# Designing a minibinder against bacterial adenylyl-sulfate kinase

The starting design is a 75-residue minibinder with three helices, set against a largely helical face of bacterial adenylyl-sulfate kinase. Everything said here about binding comes from computed structures and outcomes, not from measurements.

Target sequence: MSAQEGFALWLTGIPASGKSSITRELVKQLHARHVSVVVLESDEMRKILTPAPTYSDEERSQFYRALVLIGALIIRNGVNVIFDATANKRAYRDQARQTINKFVEAYVICPQDICIQRDPKGIYAQAALKIATNVPGSQAAYEPPVNPELTLDGQALPSLEAARIVDNLKQLLYI

Starting design: DDDDDDDDDDLKELLFEYLEEYFGEESAEKAIDYLEKALKKLRKNGDLDDDFIAFLDQFKREYRRYVRRRRRRRR

Structure prediction before any mutation:
Amino acid sequence: MSAQEGFALWLTGIPASGKSSITRELVKQLHARHVSVVVLESDEMRKILTPAPTYSDEERSQFYRALVLIGALIIRNGVNVIFDATANKRAYRDQARQTINKFVEAYVICPQDICIQRDPKGIYAQAALKIATNVPGSQAAYEPPVNPELTLDGQALPSLEAARIVDNLKQLLYI
Amino acid sequence: DDDDDDDDDDLKELLFEYLEEYFGEESAEKAIDYLEKALKKLRKNGDLDDDFIAFLDQFKREYRRYVRRRRRRRR
């Protein structure tokens, strides 16, 4: 009997809420503590799994189930996983919670107007262009977590928010 | 069959089957290659133990073995 499973941390929040900045700082702080972690970031994984994406509900469902299976395999082999993904429906994130024993969901809160101003990937600008040029398209609605283990401030320093995550993982005895 | 590991083999097979079914063989192979590379970066940092290094070394070979078994079963 050996239960040396890793933990999963799911960072969720609307696009441009600060998830990736917090993830980068968290990886640095975990590495300094000799904690092995793999980041499964949705944009990178989409380049591999769905290089010509439709972003339909069916495609998203298939994509996030794949992401969870990948994460679960890594975790069973003793390596921790960070899911850096909005994953707009709760069901996508809850699937990971139901599959992975050591699971933390961190909700990165950022007012939408701040996220739109940041827009580092051009997501909001592209959406605005489609509306302004009458191009049909839809942004999938975001469903916030109901009972996240953590809420984080997307306007705070990413290093401080990452430290809050590390403290939580320590209190849970996951690290 | 001296390679039969319990729940690890079941989860790997589920993953391989799911990737091929919904994303195709090319995308499945690319995903496995990406994961192998990401996990090897952890090795460079000295974060991995010998058991996990052994898993990494076999990961791509196990996918190919899965593909061969699947082709036989489909007949």

The binder's first helix runs along the target helix that carries Q62, A66, L69, L73 and R76. Its second helix reaches target M45, I48 and the strand around V38, while its third meets target L73, N77 and V79.

Each new design makes substitutions in the template, meaning the best binder so far, and is compared with it.

## 1. L15Y and F23K

Binder L15 rests against target L69 and I70, and binder F23 nestles among target L49, T50, Q62, F63 and A66. How do tyrosine and lysine fare there?

Prediction: The pair is highly damaging, and no reliable bound arrangement emerges. Lysine probably brings a charge into greasy surroundings, and tyrosine may crowd its neighbours.

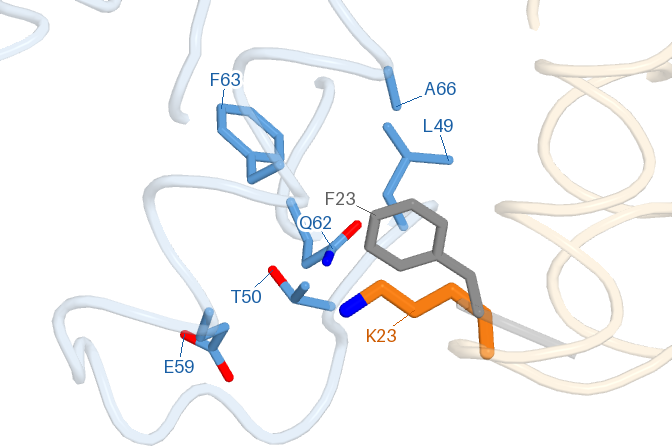
F23K near target L49, F63 and A66, with the old side chain gray, the new one orange and target residues blue. The close-ups each come from a single predicted structure, whose polar contacts are dashed; the description keeps to bonds found in a majority of the models.

## 2. L11Q and L35I

Binder L11 touches target A72, L73 and R76, while binder L35 touches target I70. What follows from making one polar and moving the other's branch?

Prediction: The modelled interface improves, and this design becomes the template. Q11 lies against target R76, and I35 keeps the I70 contact. Binder Y34 gains a hydrogen bond to target E44, and binder L42 reaches target S36. Glutamine may suit the polar edge near R76, although neither substitution is isolated.

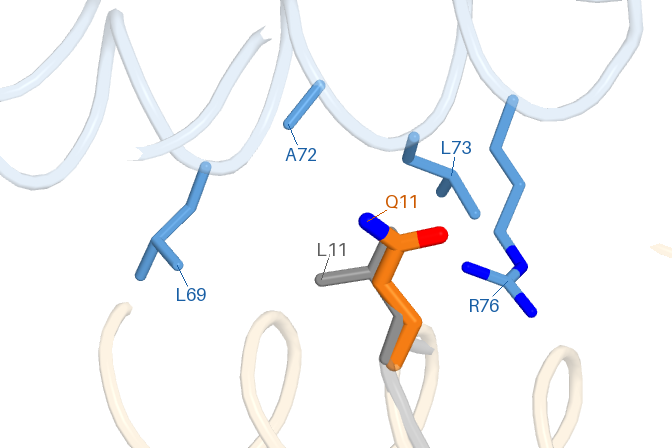
L11Q beside target A72, L73 and R76.

## 3. Y22M and A31P

Binder Y22 leans on target Q62, and A31, in the binder's second helix, grazes target I48 and L49. Can methionine and proline stand in?

Prediction: The modelled interface deteriorates severely, leaving the binder's placement uncertain. Proline lacks the backbone NH that helical hydrogen bonding needs, so it may distort the helix. Losing the ring at 22 could also contribute.

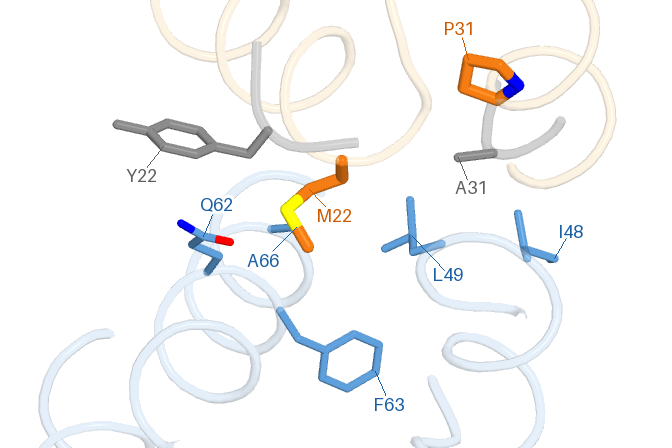
Y22M and A31P laid onto the template's pose, near target I48, L49 and Q62.

## 4. D4M, S27D and K30S

Binder D4 has no steady partner. Binder S27 hydrogen-bonds to the backbone of target I48, a residue that binder K30 just brushes. What do these substitutions do together?

Prediction: They are very damaging, and no dependable complex forms. One suspect is D27, whose negative charge would sit near backbone oxygens and hydrophobic side chains.

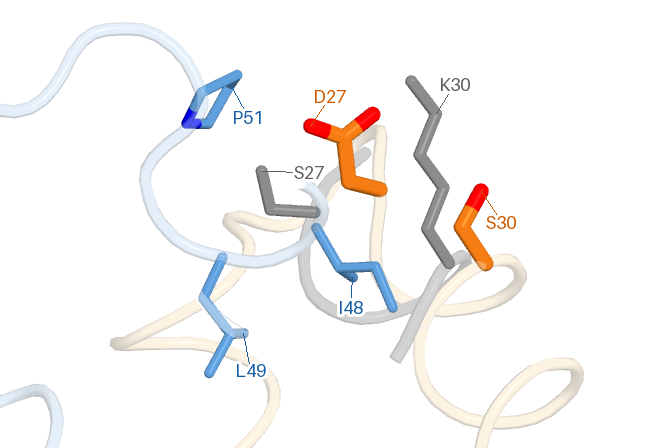
S27D and K30S laid onto the template's pose, near target I48, L49 and P51.

## 5. I35Q and A38I

Binder I35 contacts target I70, while binder A38 only skims target V38. What if the first becomes polar and the second larger?

Prediction: The modelled interaction gets much weaker. Q35 hardly reaches target I70 and I74, and I38 still only skims V38. Binder D47 gains hydrogen bonds to target H31 and S36, but these apparently cannot replace hydrophobic packing at 35.

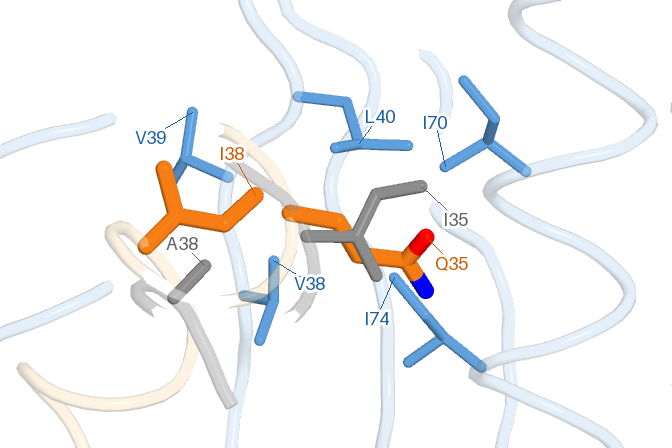
I35Q and A38I near target V38, I70 and I74.

## 6. F23L, I35Y and F52S

Binder F23 sits by target L49 and F63, binder I35 by target I70, and binder F52 by target N77 and V79. Can aromatic bulk be redistributed among them?

Prediction: The modelled interface deteriorates sharply, with no trustworthy placement. Leucine may underfill the space at 23, tyrosine may overfill it at 35, and serine offers little surface. Their effects cannot be separated.

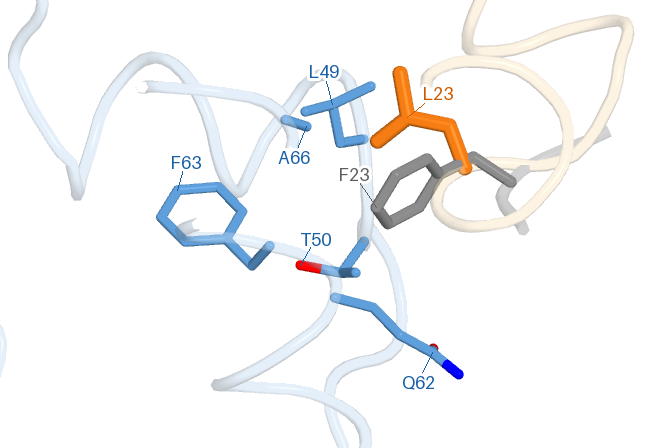
F23L laid onto the template's pose, among target L49, F63 and A66.

## 7. Y18H, L48V and F55E

Binder Y18 lies across target Q62, R65, A66 and L69 and hydrogen-bonds to the Q62 backbone. Binder L48 grazes target S36 and V79, and binder F55 covers target L73 and N77. How does this trio fare?

Prediction: The modelled interaction gets weaker. H18 keeps tyrosine's contacts, whereas V48 and E55 have no lasting partners. Uncovering the hydrophobic L73 is a plausible cost.

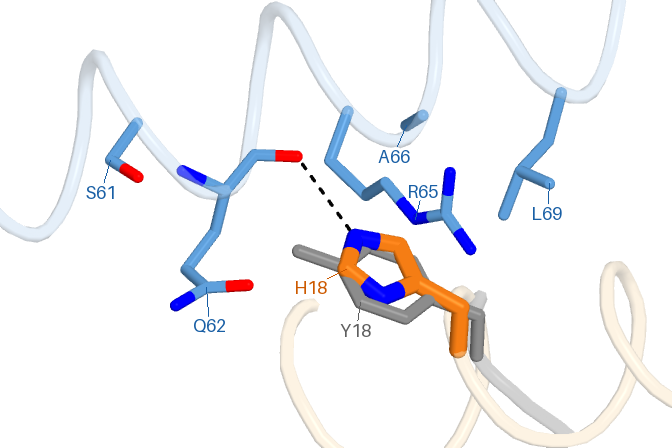
Y18H beside target Q62, R65, A66 and L69.

## 8. S27M and L48G

Binder S27 bonds to the target's I48 backbone, and binder L48 lightly touches target S36 and V79. How much do these contacts matter?

Prediction: The substitutions are tolerated, with about the same outcome, so the template stays. M27 trades the hydrogen bond for contact with target P51, and G48 has no steady partner. Neither original side chain appears essential.

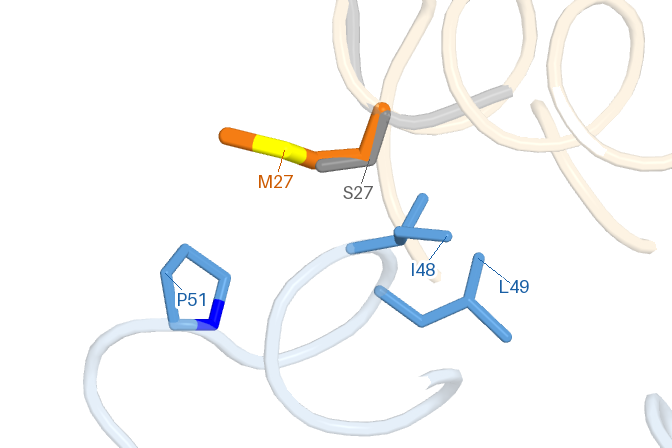
S27M near target I48, L49 and P51.

## 9. F52L and F55V

Binder F52 meets target N77 and V79, and binder F55 meets target L73 and N77. Will smaller hydrophobic side chains do?

Prediction: The modelled interface deteriorates. L52 keeps only V79 and V55 only N77, and new hydrogen bonds elsewhere do not make up the difference. As in design 7, position 55 loses L73, suggesting that its reach matters.

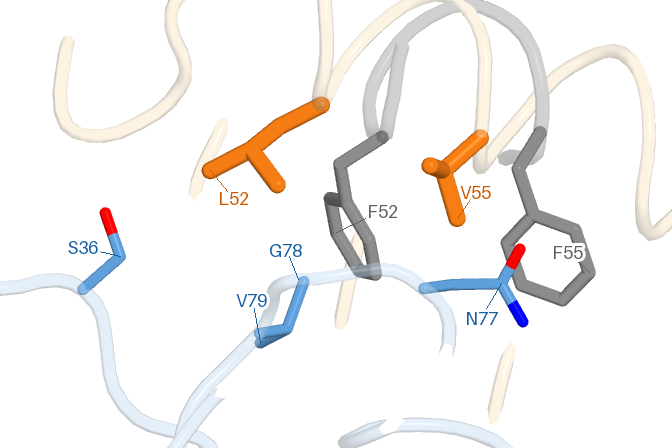
F52L and F55V near target N77 and V79, with the old binder laid onto the new pose.

## 10. F23Y and F55M

Binder F23 occupies the hollow around target L49, F63 and A66, while binder F55 spans target L73 and N77. What do an added hydroxyl and a flexible chain bring?

Prediction: The modelled interaction gets far weaker. Y23 keeps L49 and hydrogen-bonds to the backbone of Q62 and F63, but loses its other packing. M55 retains only N77, and binder Y34 loses its bond to target E44. The new hydrogen bonds seem a poor exchange for close nonpolar fit.

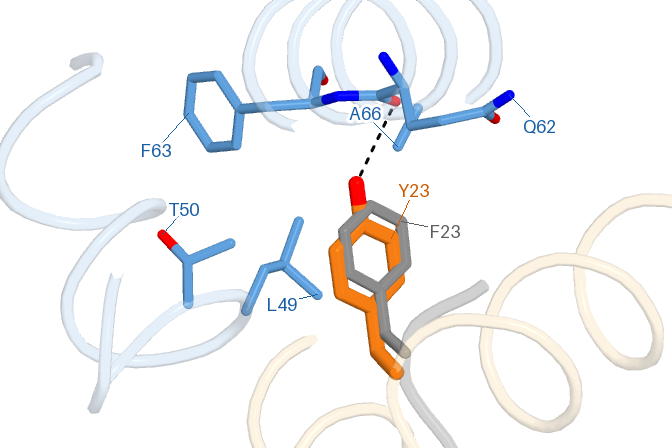
F23Y among target L49, Q62, F63 and A66.

## 11. F23Y, S27F and L42N

Binder F23 adjoins target L49 and F63, binder S27 bonds to target I48, and binder L42 touches target S36 and V38. How does Y23 fare in this company?

Prediction: The combination is severely damaging, and the binder finds no convincing position. Y23, shared with design 10, is again suspect. F27 may also be too bulky, and N42 gives up hydrophobic surface.

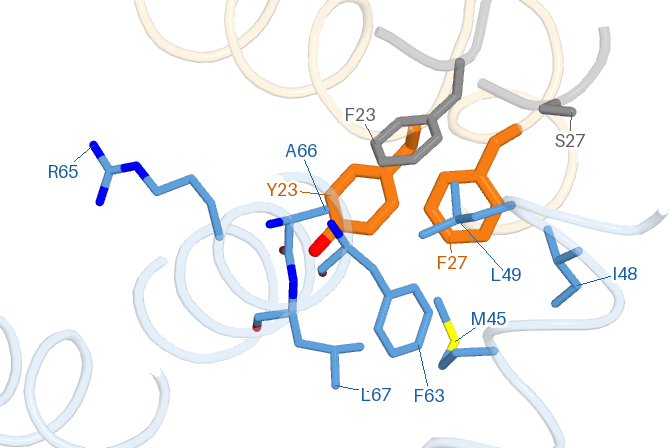
F23Y and S27F laid onto the template's pose, near target I48, L49 and F63.

## 12. A31W and L39V

Binder A31 sits just within reach of target I48 and L49, and binder L39 contacts target I74. What happens when one grows and the other shrinks?

Prediction: The modelled interface deteriorates greatly. W31 reaches target I70, but V39 leaves I74 and only brushes target V38. Binder D7, L14 and Y34 lose contacts with target R76, L69 and E44, respectively. Such scattered losses suggest that tryptophan shifts the binder.

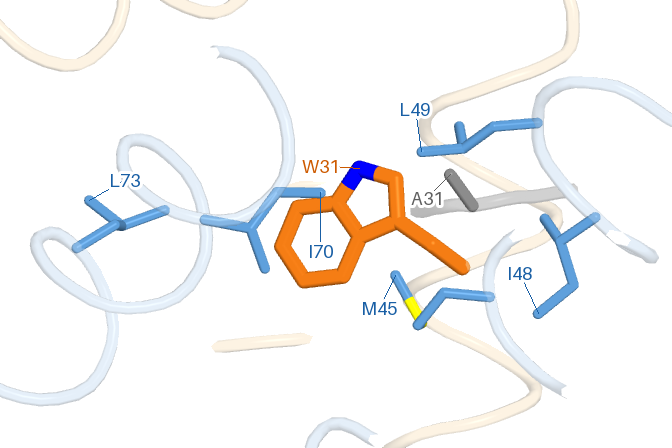
A31W near target I48, L49 and I70.

## 13. L15F, A31R and L39I

Binder L15 lies against target L69 and I70, binder A31 near target I48 and L49, and binder L39 against target I74. Is there room for these replacements?

Prediction: They are strongly damaging, and no credible complex results. A ring at 15 and a long, charged chain at 31 may both crowd the interface, echoing designs 1 and 12.

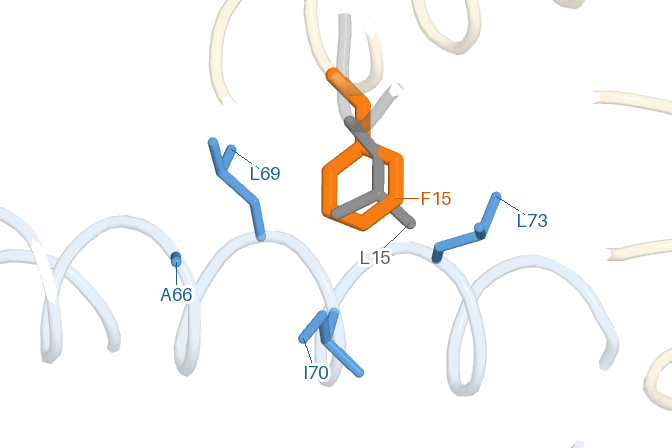
L15F near target A66, L69 and I70.

## 14. Y18D and I35L

Binder Y18 stretches over target Q62, R65, A66 and L69, and binder I35 touches target I70. With R65 nearby, what does an acid at 18 do alongside the original leucine at 35?

Prediction: The modelled interaction gets drastically weaker, with no well-defined arrangement. The starting design accommodates L35, so D18 is the likelier cause. Aspartate probably cannot replace a ring's broad contact.

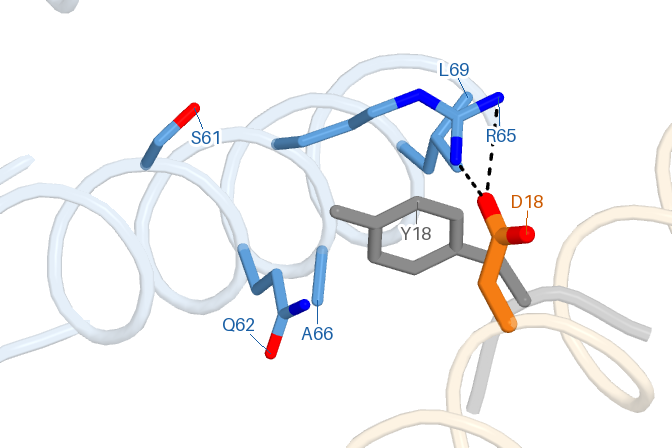
Y18D beside target Q62, R65, A66 and L69.

## 15. D8N, L14K and Y18F

Binder D8 skims target R76 and N77, binder L14 touches target L69, and binder Y18 bonds to the target's Q62 backbone. What comes of these three substitutions?

Prediction: The modelled interface deteriorates. N8 hydrogen-bonds to N77, K14 has no steady partner, and F18 keeps the ring's packing without the hydrogen bond. The charge changes at 8 and 14 may be unfavorable near the target's arginines, but the contacts do not single out a cause.

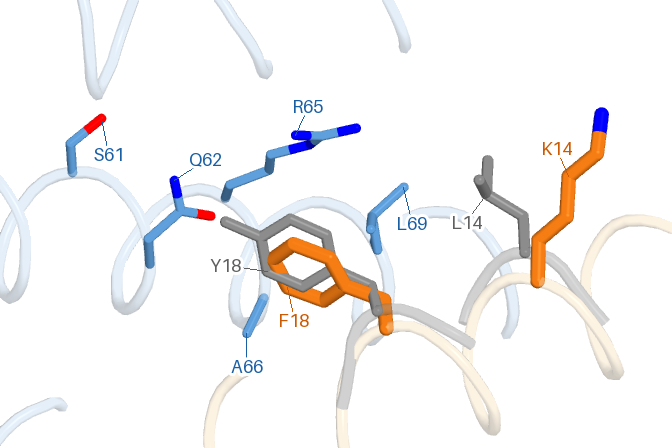
Y18F and L14K near target Q62, R65 and L69.

## 16. Y18F, D47F and F52R

Binder Y18 covers target Q62, R65, A66 and L69. Binder D47, in a loop, has no stable contact in the template, and binder F52 meets target N77 and V79. How does F18 fare with these companions?

Prediction: The combination is advantageous and becomes the template. F18 keeps its packing, F47 settles against target H31, H34 and S36, and R52 lies along target G78 and V79. Binder Y34, I35 and A38 gain contacts with target V39, I74 and V38, respectively, though binder L14 leaves target L69. The new patch under F47 is a plausible source of the gain, but it is not tested alone.

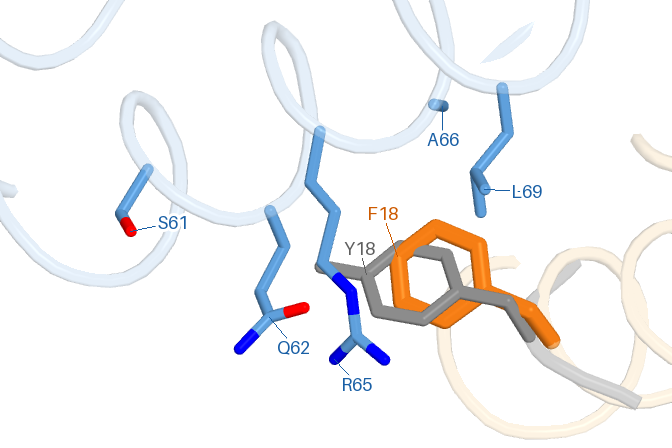
Y18F beside target Q62, R65, A66 and L69.

## 17. L42V, R43E and A54Y

Binder L42 touches target S36, while binder R43 and A54 have no regular target partners. Do substitutions at these margins matter?

Prediction: The modelled interaction gets weaker. V42 contacts target S36 and V38, while E43 and Y54 remain unengaged. Binder R52 gains a hydrogen bond to the target's Q4 backbone, but binder D7 loses its salt bridge with target R76. The local contacts do not explain the decline.

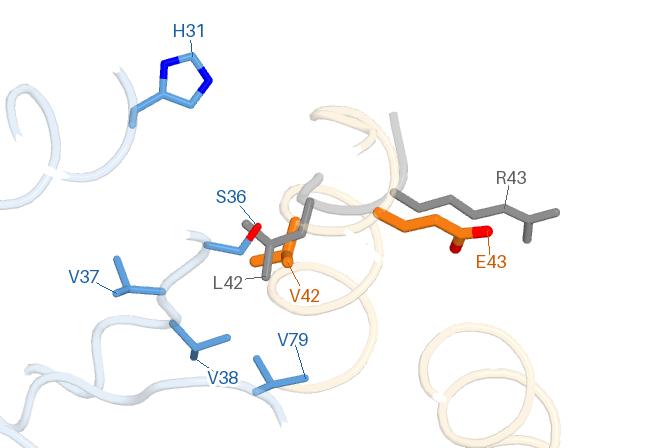
L42V and R43E near target S36, V37 and V38.

## What this target wants from a binder

The best design is design 16, which carries L11Q, L35I, Y18F, D47F and F52R. Its interface is confidently modelled and is predicted to be far better than the starting one.

Final design: DDDDDDDDDDQKELLFEFLEEYFGEESAEKAIDYIEKALKKLRKNGFLDDDRIAFLDQFKREYRRYVRRRRRRRR

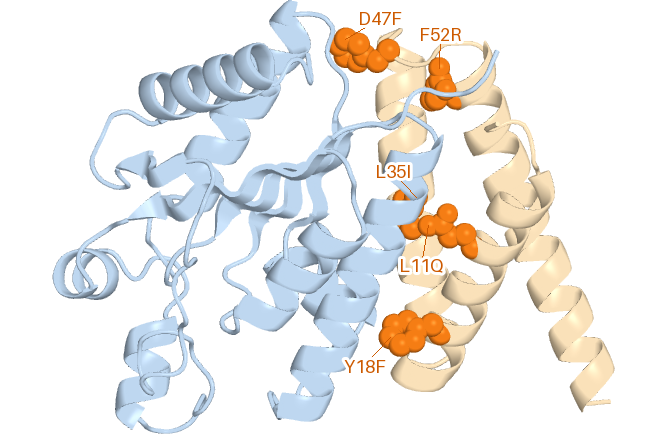
The final complex, with the target pale blue, the binder pale orange and side chains that differ from the start as orange spheres.

The predictions favor a hydrophobic centre with closely fitted side chains. On the binder, that means phenylalanine at 23 among target L49, F63 and A66, an aromatic ring at 18 over target Q62 to L69, and phenylalanine at 55 reaching target L73. Medium aliphatic residues at 15, 35 and 39 suit the surface around target L69, I70, I74 and V79, with a small alanine at 31.

Toward the edges, they favor binder D7 paired with target R76, glutamine at 11, and Y34 bonded to target E44 and V39. Phenylalanine at 47, by target H31 and H34, is favored together with arginine at 52. Positions 27 and 48 allow some variation.

Since the substitutions come in groups, individual preferences remain inferences. The predictions argue against charged or polar groups at 23 and 35, aspartate at 18, rings at 15, bulk or proline at 31, and side chains at 55 that leave target L73 uncovered.